# Side-chain chemistry at a minibinder interface with a NIPSNAP domain

A surface of mixed charge poses a particular chemical problem: polar groups give up water when they are covered, and a binder must offer them suitable partners in return. The site considered here, on a NIPSNAP domain-containing protein from Pseudomonadota, spread acidic, basic and nonpolar side chains across helices and neighbouring strands. All structures and binding effects described below were computed, not measured.

Target sequence: MIYELKKYTANPGKAEALKQRFQARTMPIFERLGIEVLHCWTEPGAPDAFYYLTRFPSAEARDAALQAFGADPEWKAAKAASETDGPLLAGQTTVALVPTEFSPHEKA

Starting minibinder, of 92 residues: MLTREEVIRELRRLFREAIRELRENAGAGPAVKQRIIKKLFREMIEVLKRYLDEKDVEKVRQRMQNFLDGEGPDEYELRVFLESIIREVRSR

Backbone model:
Amino acid sequence: MIYELKKYTANPGKAEALKQRFQARTMPIFERLGIEVLHCWTEPGAPDAFYYLTRFPSAEARDAALQAFGADPEWKAAKAASETDGPLLAGQTTVALVPTEFSPHEKA
Amino acid sequence: MLTREEVIRELRRLFREAIRELRENAGAGPAVKQRIIKKLFREMIEVLKRYLDEKDVEKVRQRMQNFLDGEGPDEYELRVFLESIIREVRSR
């Protein structure tokens, strides 16, 4: 299992649009493509920050799924429609994570 | 002319230069970051042409486009993408 914690930073004034796109478009497309989203968070004191955690069965599965996402016609349409006034993202970072054996929720 | 190992070495050099440029422009908007990544991809294609046939180069071009059309590339995703390309080169 490969876990990735992503942090999105929205452009000024775009935080709500970014979160709405993620909820309404990104997450359903992820689910259809086999990209499992485990949690999403905001950060108190950082209103433009948005975090989510994904899980993949392997590096190869992750590569294939993200390639399929970039090629997906629904995603392309959603991105274009939501970014007519410029991009929503100012930036993003990813941290790759491996569960410890004492992690309370990895056993399932 | 280039060997497999020379191609891999050049790809890694190009990547290090692109990462340095991205870090120097960390406060820049997404258009600047896109431009840097597109430049890296063009340079990688020129190196790959010296080792891969036209069919395989075109598959890499498509993978590069899918990467750019995703939600937002970052240094980690770019590194993982590079390693997937290097793995492809090694399989030849």
């Amino acid at each position: 299992m490969i876990y990735e914690l992503k942090k999105y930073t929205a452009n000024p004034g775009k935080a709500e649009a970014l979160k709405q796109r993620f909820q309404a478009r990104t997450m359903p497309i992820f689910e259809r493509l086999g990209i499992e989203v485990l949690h999403c968070w905001t950060e108190p004191g950082a209103p433009d920050a948005f975090y989510y955690l994904t899980r993949f069965p392997s590096a190869e599965a992750r590569d294939a799924a993200l390639q399929a996402f970039g090629a997906d016609p629904e995603w392309k349409a959603a991105k274009a429609a939501s970014e007519t006034d410029g991009p929503l993202l100012a930036g993003q970072t990813t941290v790759a994570l491996v569960p410890t054996e004492f992690s309370p929720h990895e056993k399932a | 002319m280039l060997t497999r190992e020379e191609v891999i070495r050049e790809l890694r050099r190009l990547f290090r230069e692109a990462i340095r440029e991205l870090r120097e422009n960390a406060g820049a908007g997404p258009a600047v970051k896109q431009r840097i990544i597109k430049k890296l991809f063009r340079e990688m294609i020129e190196v790959l042409k010296r080792y891969l046939d036209e069919k395989d180069v075109e598959k890499v071009r498509q993978r590069m486009q899918n990467f750019l059309d995703g939600e937002g590339p970052d240094e980690y995703e770019l590194r993982v993408f590079l390693e997937s390309i290097i793995r492809e080169v090694r399989s030849r």

Each candidate was made from the best design so far, called the reference, and compared with it.

## Binder helices 2 and 3

With aspartate in place of Asn66, the modelled complex appeared less stable than the starting reference. The helix 3 asparagine had hydrogen-bonded to target Gln67, whereas aspartate paired with target Lys76, and binder Arg63 also lost its backbone hydrogen bond to Gln67. The added charge pairing apparently did not repay these losses.

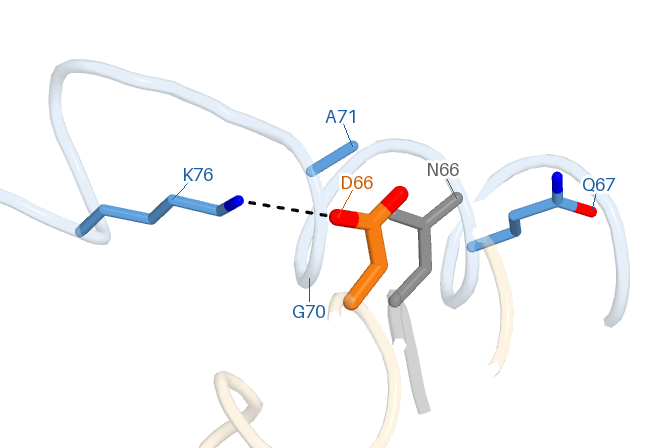
Aspartate (orange) replaces Asn66 (gray) beside target Gln67, Gly70, Ala71 and Lys76 (blue). Only one of the repeated predictions is pictured each time, with dashes for its possible hydrogen bonds; the text counts only contacts that most of the models share.

Leucine in place of Pro30 gave stronger predicted binding than the reference. Proline, in helix 2, had only grazed target Pro87, Leu89 and Ala90, while leucine rested against Pro87, probably helped by its longer nonpolar reach. This candidate became the reference.

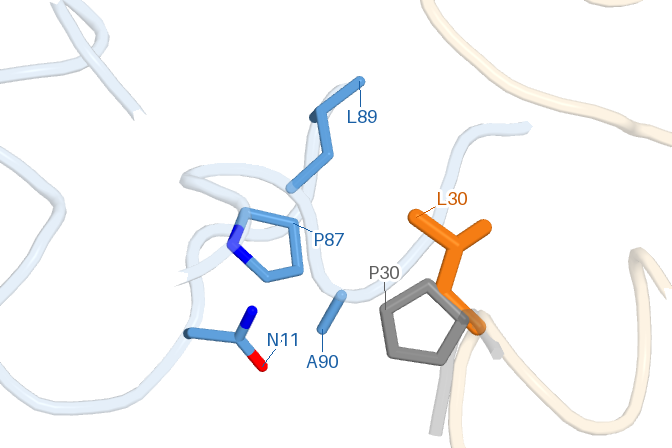
Leucine replaces Pro30 near target Pro87, Leu89 and Ala90.

Predicted affinity with tryptophan in place of Gly70 and threonine in place of Gly72 was greatly reduced. Tryptophan lay against target Phe30, Leu66 and Trp75, among others, but binder Asp74 lost its hydrogen bond to target Gln92, and binder Glu77 its salt bridge to target Arg62. Added bulk may have distorted the turn out of helix 3, although neither replacement was tested alone.

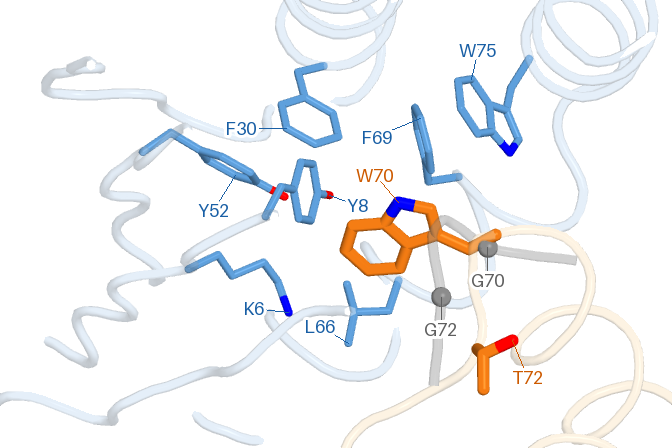
Tryptophan and threonine replace Gly70 and Gly72, with target Phe30, Leu66, Phe69 and Trp75 shown.

Carrying leucine in place of Arg63 and histidine in place of Arg87, the complex was predicted to be less stable than the reference. Leucine preserved the contacts with target Gln67, but histidine, in helix 4, gave up the salt bridge to target Asp63. Losing positive charge near that aspartate was a plausible cause, and either replacement could have contributed.

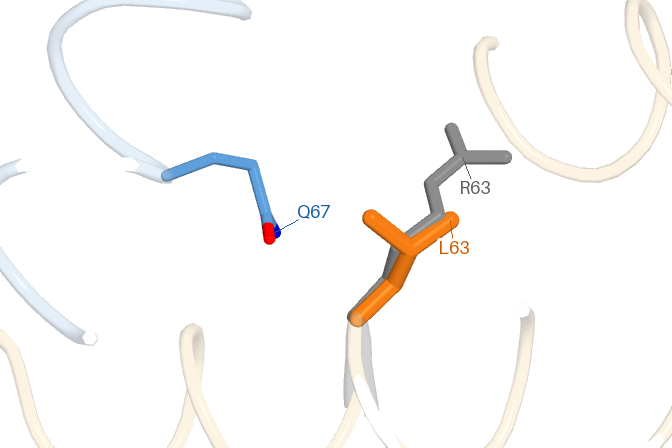
Leucine replaces Arg63 beside target Gln67.

Lysine in place of Arg63 was computed to be about equivalent to the reference. It kept the positive charge, the packing against target Gln67 and the backbone hydrogen bond to that residue. Arginine was retained.

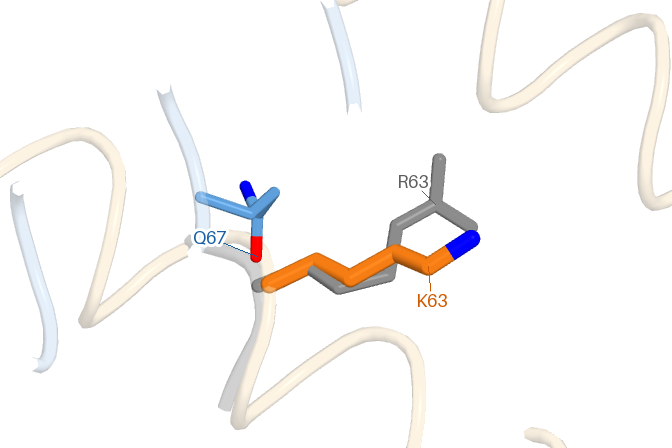
Lysine replaces Arg63 beside target Gln67.

## The loop before helix 4 and the surrounding helices

Expected affinity fell sharply with threonine in place of Asp74. This loop aspartate had hydrogen-bonded to Gln92 and Thr94 on a target strand and lain against Thr93 between them. The candidate could not be placed reliably on the target, so its contacts were unknown, but the carboxylate may have served as an anchor.

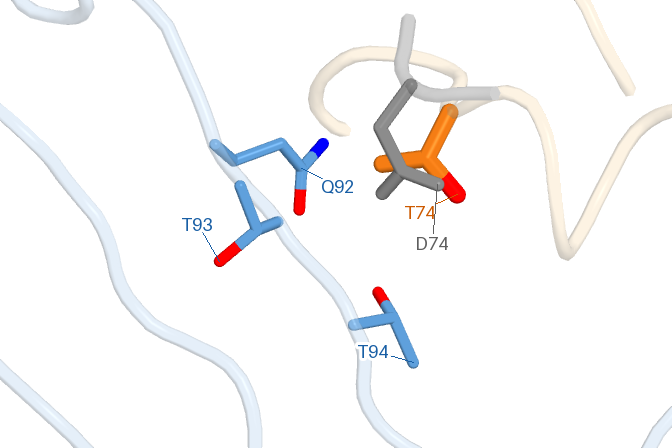
Threonine replaces Asp74, shown with target Gln92, Thr93 and Thr94.

With glutamate in place of Asp69, the modelled complex appeared less stable than the reference. This helix 3 position still touched target Gly70 and kept a backbone hydrogen bond with target Trp75, but no longer rested against target Lys76. Since the charge was the same, the extra length probably fitted less well.

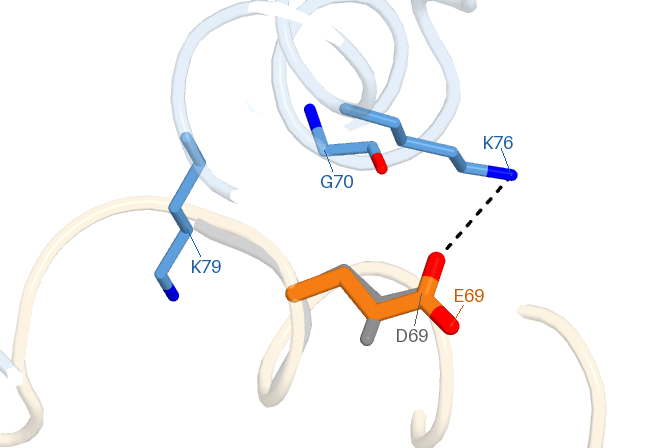
Glutamate replaces Asp69 near target Gly70, Lys76 and Lys79.

Tyrosine in place of Phe67, together with serine in place of Glu71, roughly matched the reference in predicted binding. Either ring only brushed target Gln67. Serine gave up the glutamate's hydrogen bond to target Tyr8, suggesting that this bond added little. Neither replacement was kept.

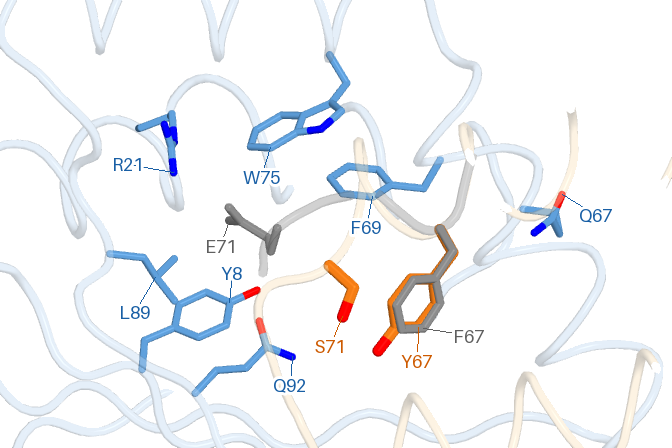
Tyrosine and serine replace Phe67 and Glu71 near target Tyr8, Gln67 and Gln92.

Computed affinity with aspartate in place of Glu77 was essentially unchanged. Both acids, in helix 4, paired with target Lys6 and Arg62 while lying near the like charge of target Glu4. Aspartate added a hydrogen bond to target Gln92 without evident benefit, and the reference stood.

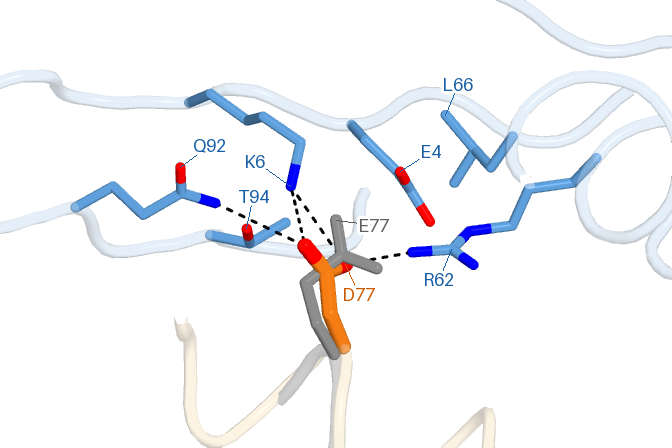
Aspartate replaces Glu77 among target Glu4, Lys6, Arg62 and Gln92.

Carrying arginine in place of Tyr76, the complex was predicted to be far less stable than the reference. The helix 4 tyrosine had hydrogen-bonded to target Glu4 and covered it along with target Thr94 and Ala96. Arginine formed a salt bridge with Glu4 but approached target Arg62, and that repulsion, with the loss of the ring, probably outweighed the gain.

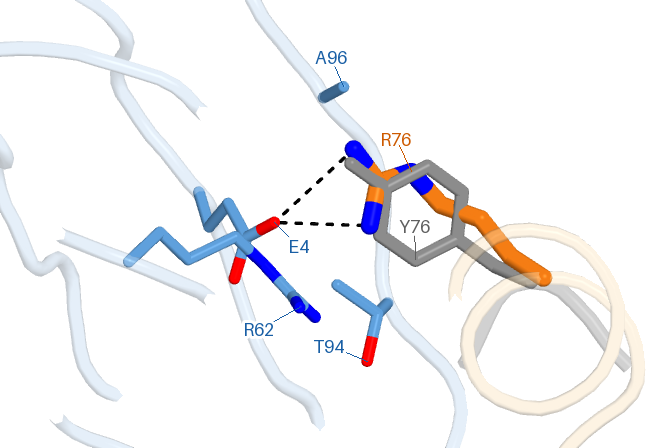
Arginine replaces Tyr76 near target Glu4, Arg62, Thr94 and Ala96.

Arginine in place of Lys33 was about level with the reference in modelled binding. Lysine, in helix 2, had scarcely reached target Ala90, while arginine hydrogen-bonded to its backbone. That bond may merely have displaced one to water, and the replacement was not carried forward.

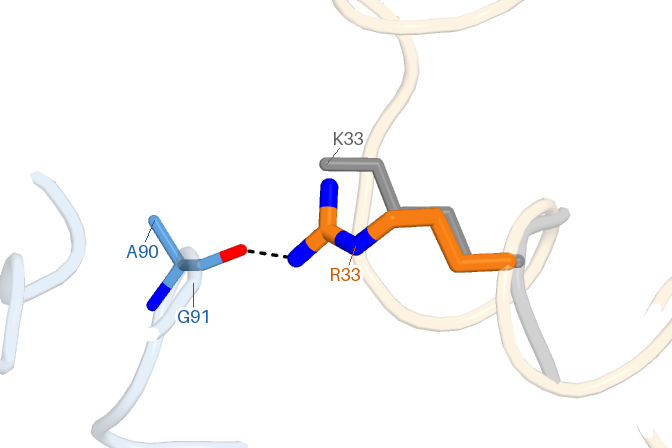
Arginine replaces Lys33 beside target Ala90 and Gly91.

Predicted affinity with alanine in place of Val60 and asparagine in place of Glu77 improved. Position 60 had no persistent target contact before or after. Asparagine traded the salt bridges to target Lys6 and Arg62 for a hydrogen bond to Arg62, which now also paired with binder Glu71. Removing the negative charge beside target Glu4, which aspartate had preserved, may have helped, although the two replacements were not separated. Both entered the reference.

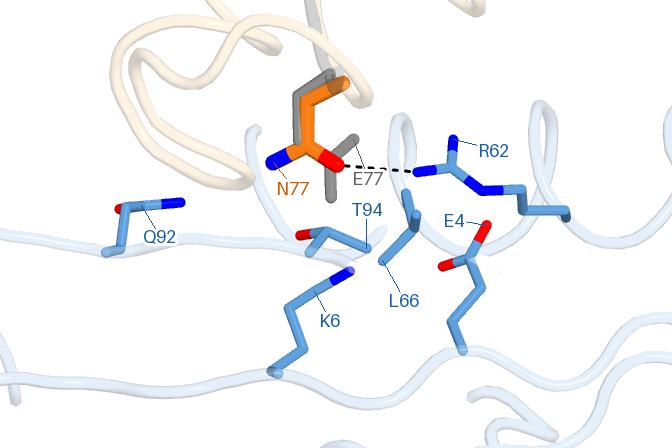
Asparagine replaces Glu77 among target Glu4, Lys6 and Arg62.

With leucine in place of Pro73 and isoleucine in place of Tyr76, the modelled complex appeared far less stable than the reference. Loop position 73 made only glancing contact either way, but isoleucine lost the tyrosine's hold on target Glu4, Thr94 and Ala96, and binder Arg63 parted from target Asp63 and Gln67. This again suggested a need for tyrosine, though losing proline could also have loosened the loop.

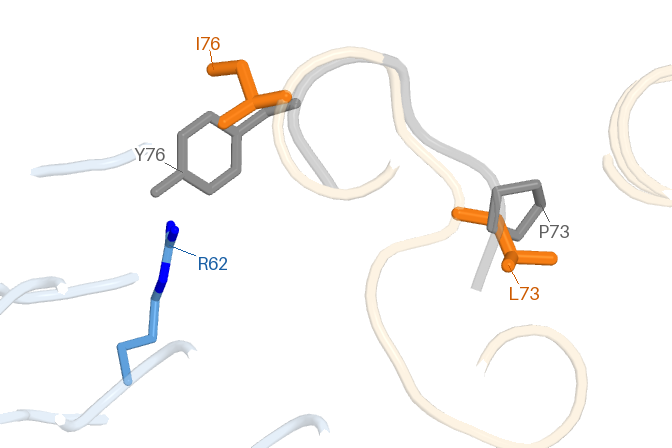
Leucine and isoleucine replace Pro73 and Tyr76 near target Arg62, with the old binder laid onto the new pose.

Tyrosine in place of Asp74 gave far weaker predicted binding than the reference. The hydrogen bonds to target Gln92 and Thr94 disappeared, and the binder shifted on the target. Together with the threonine result, this suggested that the strand favored a compact carboxylate over either hydroxyl-bearing side chain.

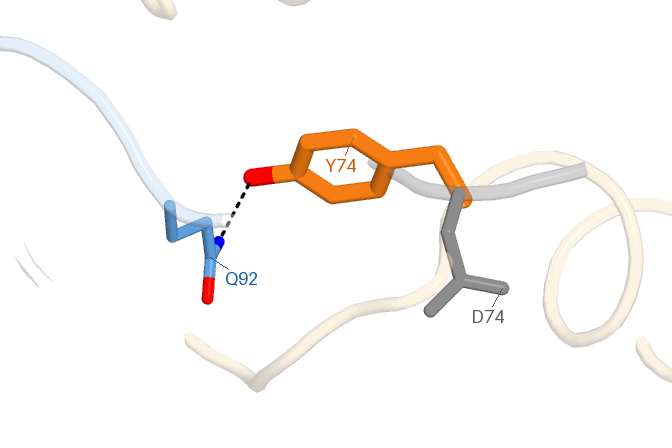
Tyrosine replaces Asp74 near target Gln92, with the old binder laid onto the new pose.

## The target helix bearing Arg62 and the interface margin

Expected affinity rose with methionine in place of Val80. Both side chains lay against target Arg62, but binder Ser84, a turn further along helix 4, gained a hydrogen bond to target Asp63. Flexible methionine may have let the helices settle together better than branched valine had. This candidate became the reference.

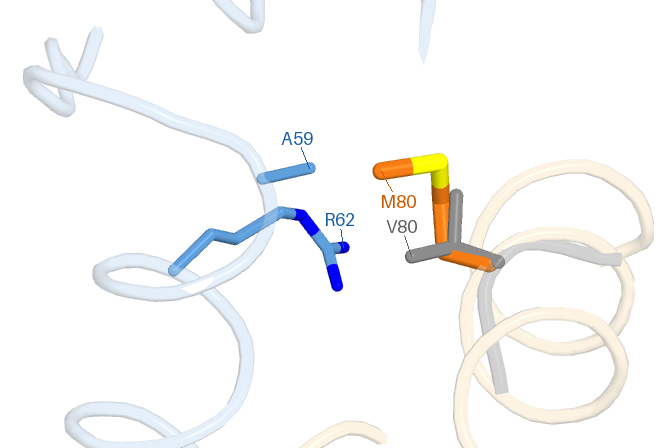
Methionine replaces Val80 beside target Ala59 and Arg62.

Carrying lysine in place of Ala28, the complex was predicted to be about as stable as the reference. Neither residue at this loop position engaged the target consistently, and binder Leu30 lost contact with target Gly91 at no apparent cost. Alanine stayed.

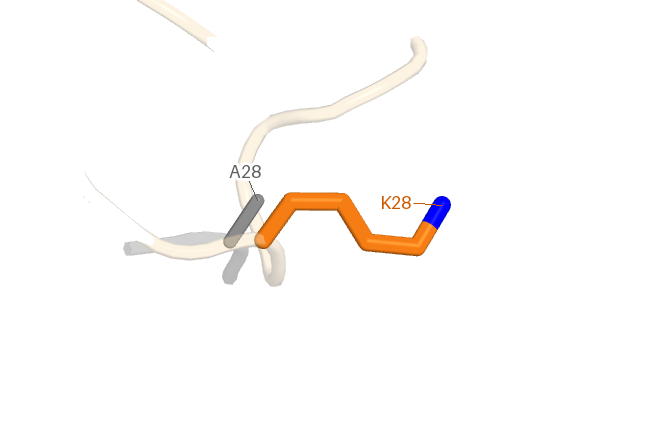
Lysine replaces Ala28, with no target residue close enough to be drawn.

Tyrosine in place of Arg63 gave weaker computed binding than the reference. Contacts with target Gln67 survived, but the salt bridge that Arg63 by then made with target Asp63 was lost, and binder Arg87 took over the pairing. A preference for positive charge at position 63 would fit this result and the earlier lysine and leucine candidates.

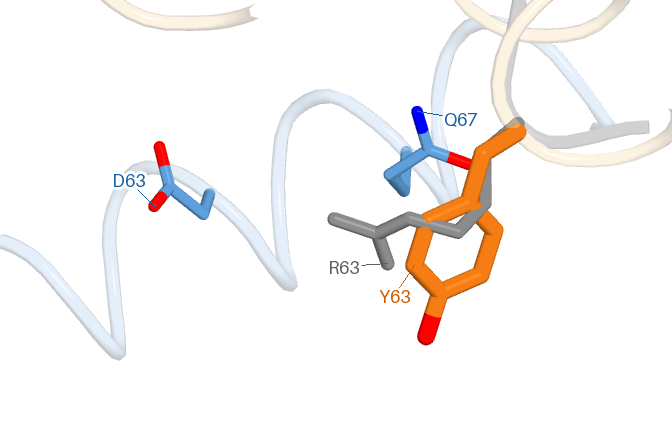
Tyrosine replaces Arg63 beside target Asp63 and Gln67.

Predicted affinity with alanine in place of Glu71 was about unchanged. Alanine lost the salt bridge to target Arg62 but kept the contact with target Leu66 and the backbone hydrogen bond to target Gln92. As with serine, the carboxylate seemed dispensable, and the reference stood.

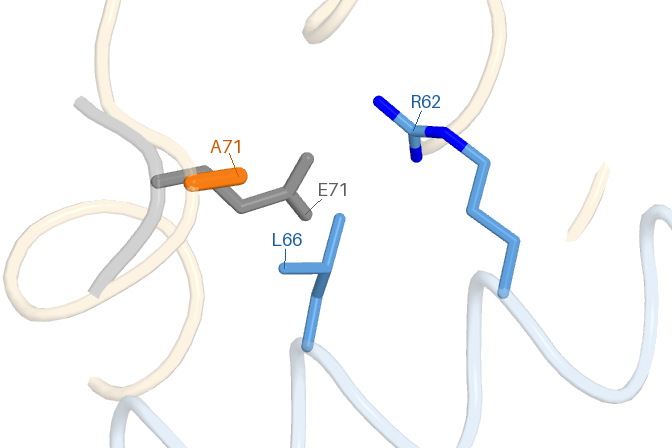
Alanine replaces Glu71 near target Arg62 and Leu66.

## The interface as a whole

The best design carried leucine in place of Pro30, alanine in place of Val60, asparagine in place of Glu77 and methionine in place of Val80. It was predicted to bind far better than the starting design, and its interface was modelled with confidence.

Final sequence: MLTREEVIRELRRLFREAIRELRENAGAGLAVKQRIIKKLFREMIEVLKRYLDEKDVEKARQRMQNFLDGEGPDEYNLRMFLESIIREVRSR

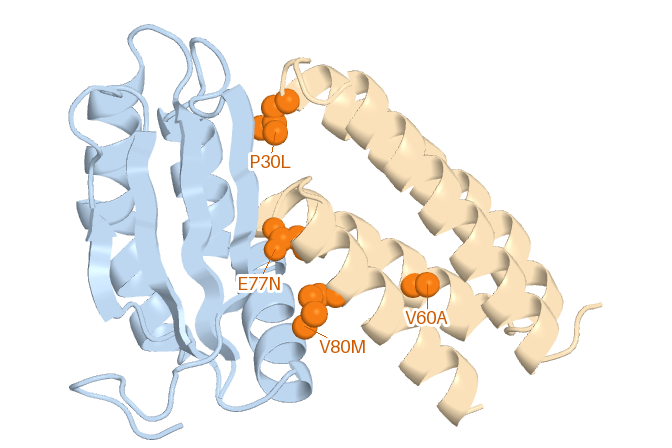
The final complex shows the target in pale blue and the binder in pale orange, with side chains that differ from the start as orange spheres.

Along the target's strands, the predictions most clearly favored binder Asp74, a compact acceptor for target Gln92 and Thr94, and binder Tyr76, a ring able to hydrogen-bond to target Glu4. Against the target's helices, they favored a positive side chain at binder position 63, a neutral amide at 66, a short acid at 69 and methionine at 80. Leucine suited position 30, finally resting on target Leu89, Ala90 and Gly91. Neutral Asn77 was favored in the binder, though tested only alongside Ala60, while positions 28, 33 and 71 tolerated the replacements tried.

The predictions argued against enlarging binder Gly70 and Gly72 together, bringing positive charge toward target Arg62 from position 76, and trading established polar contacts for a new salt bridge without regard to its neighbours.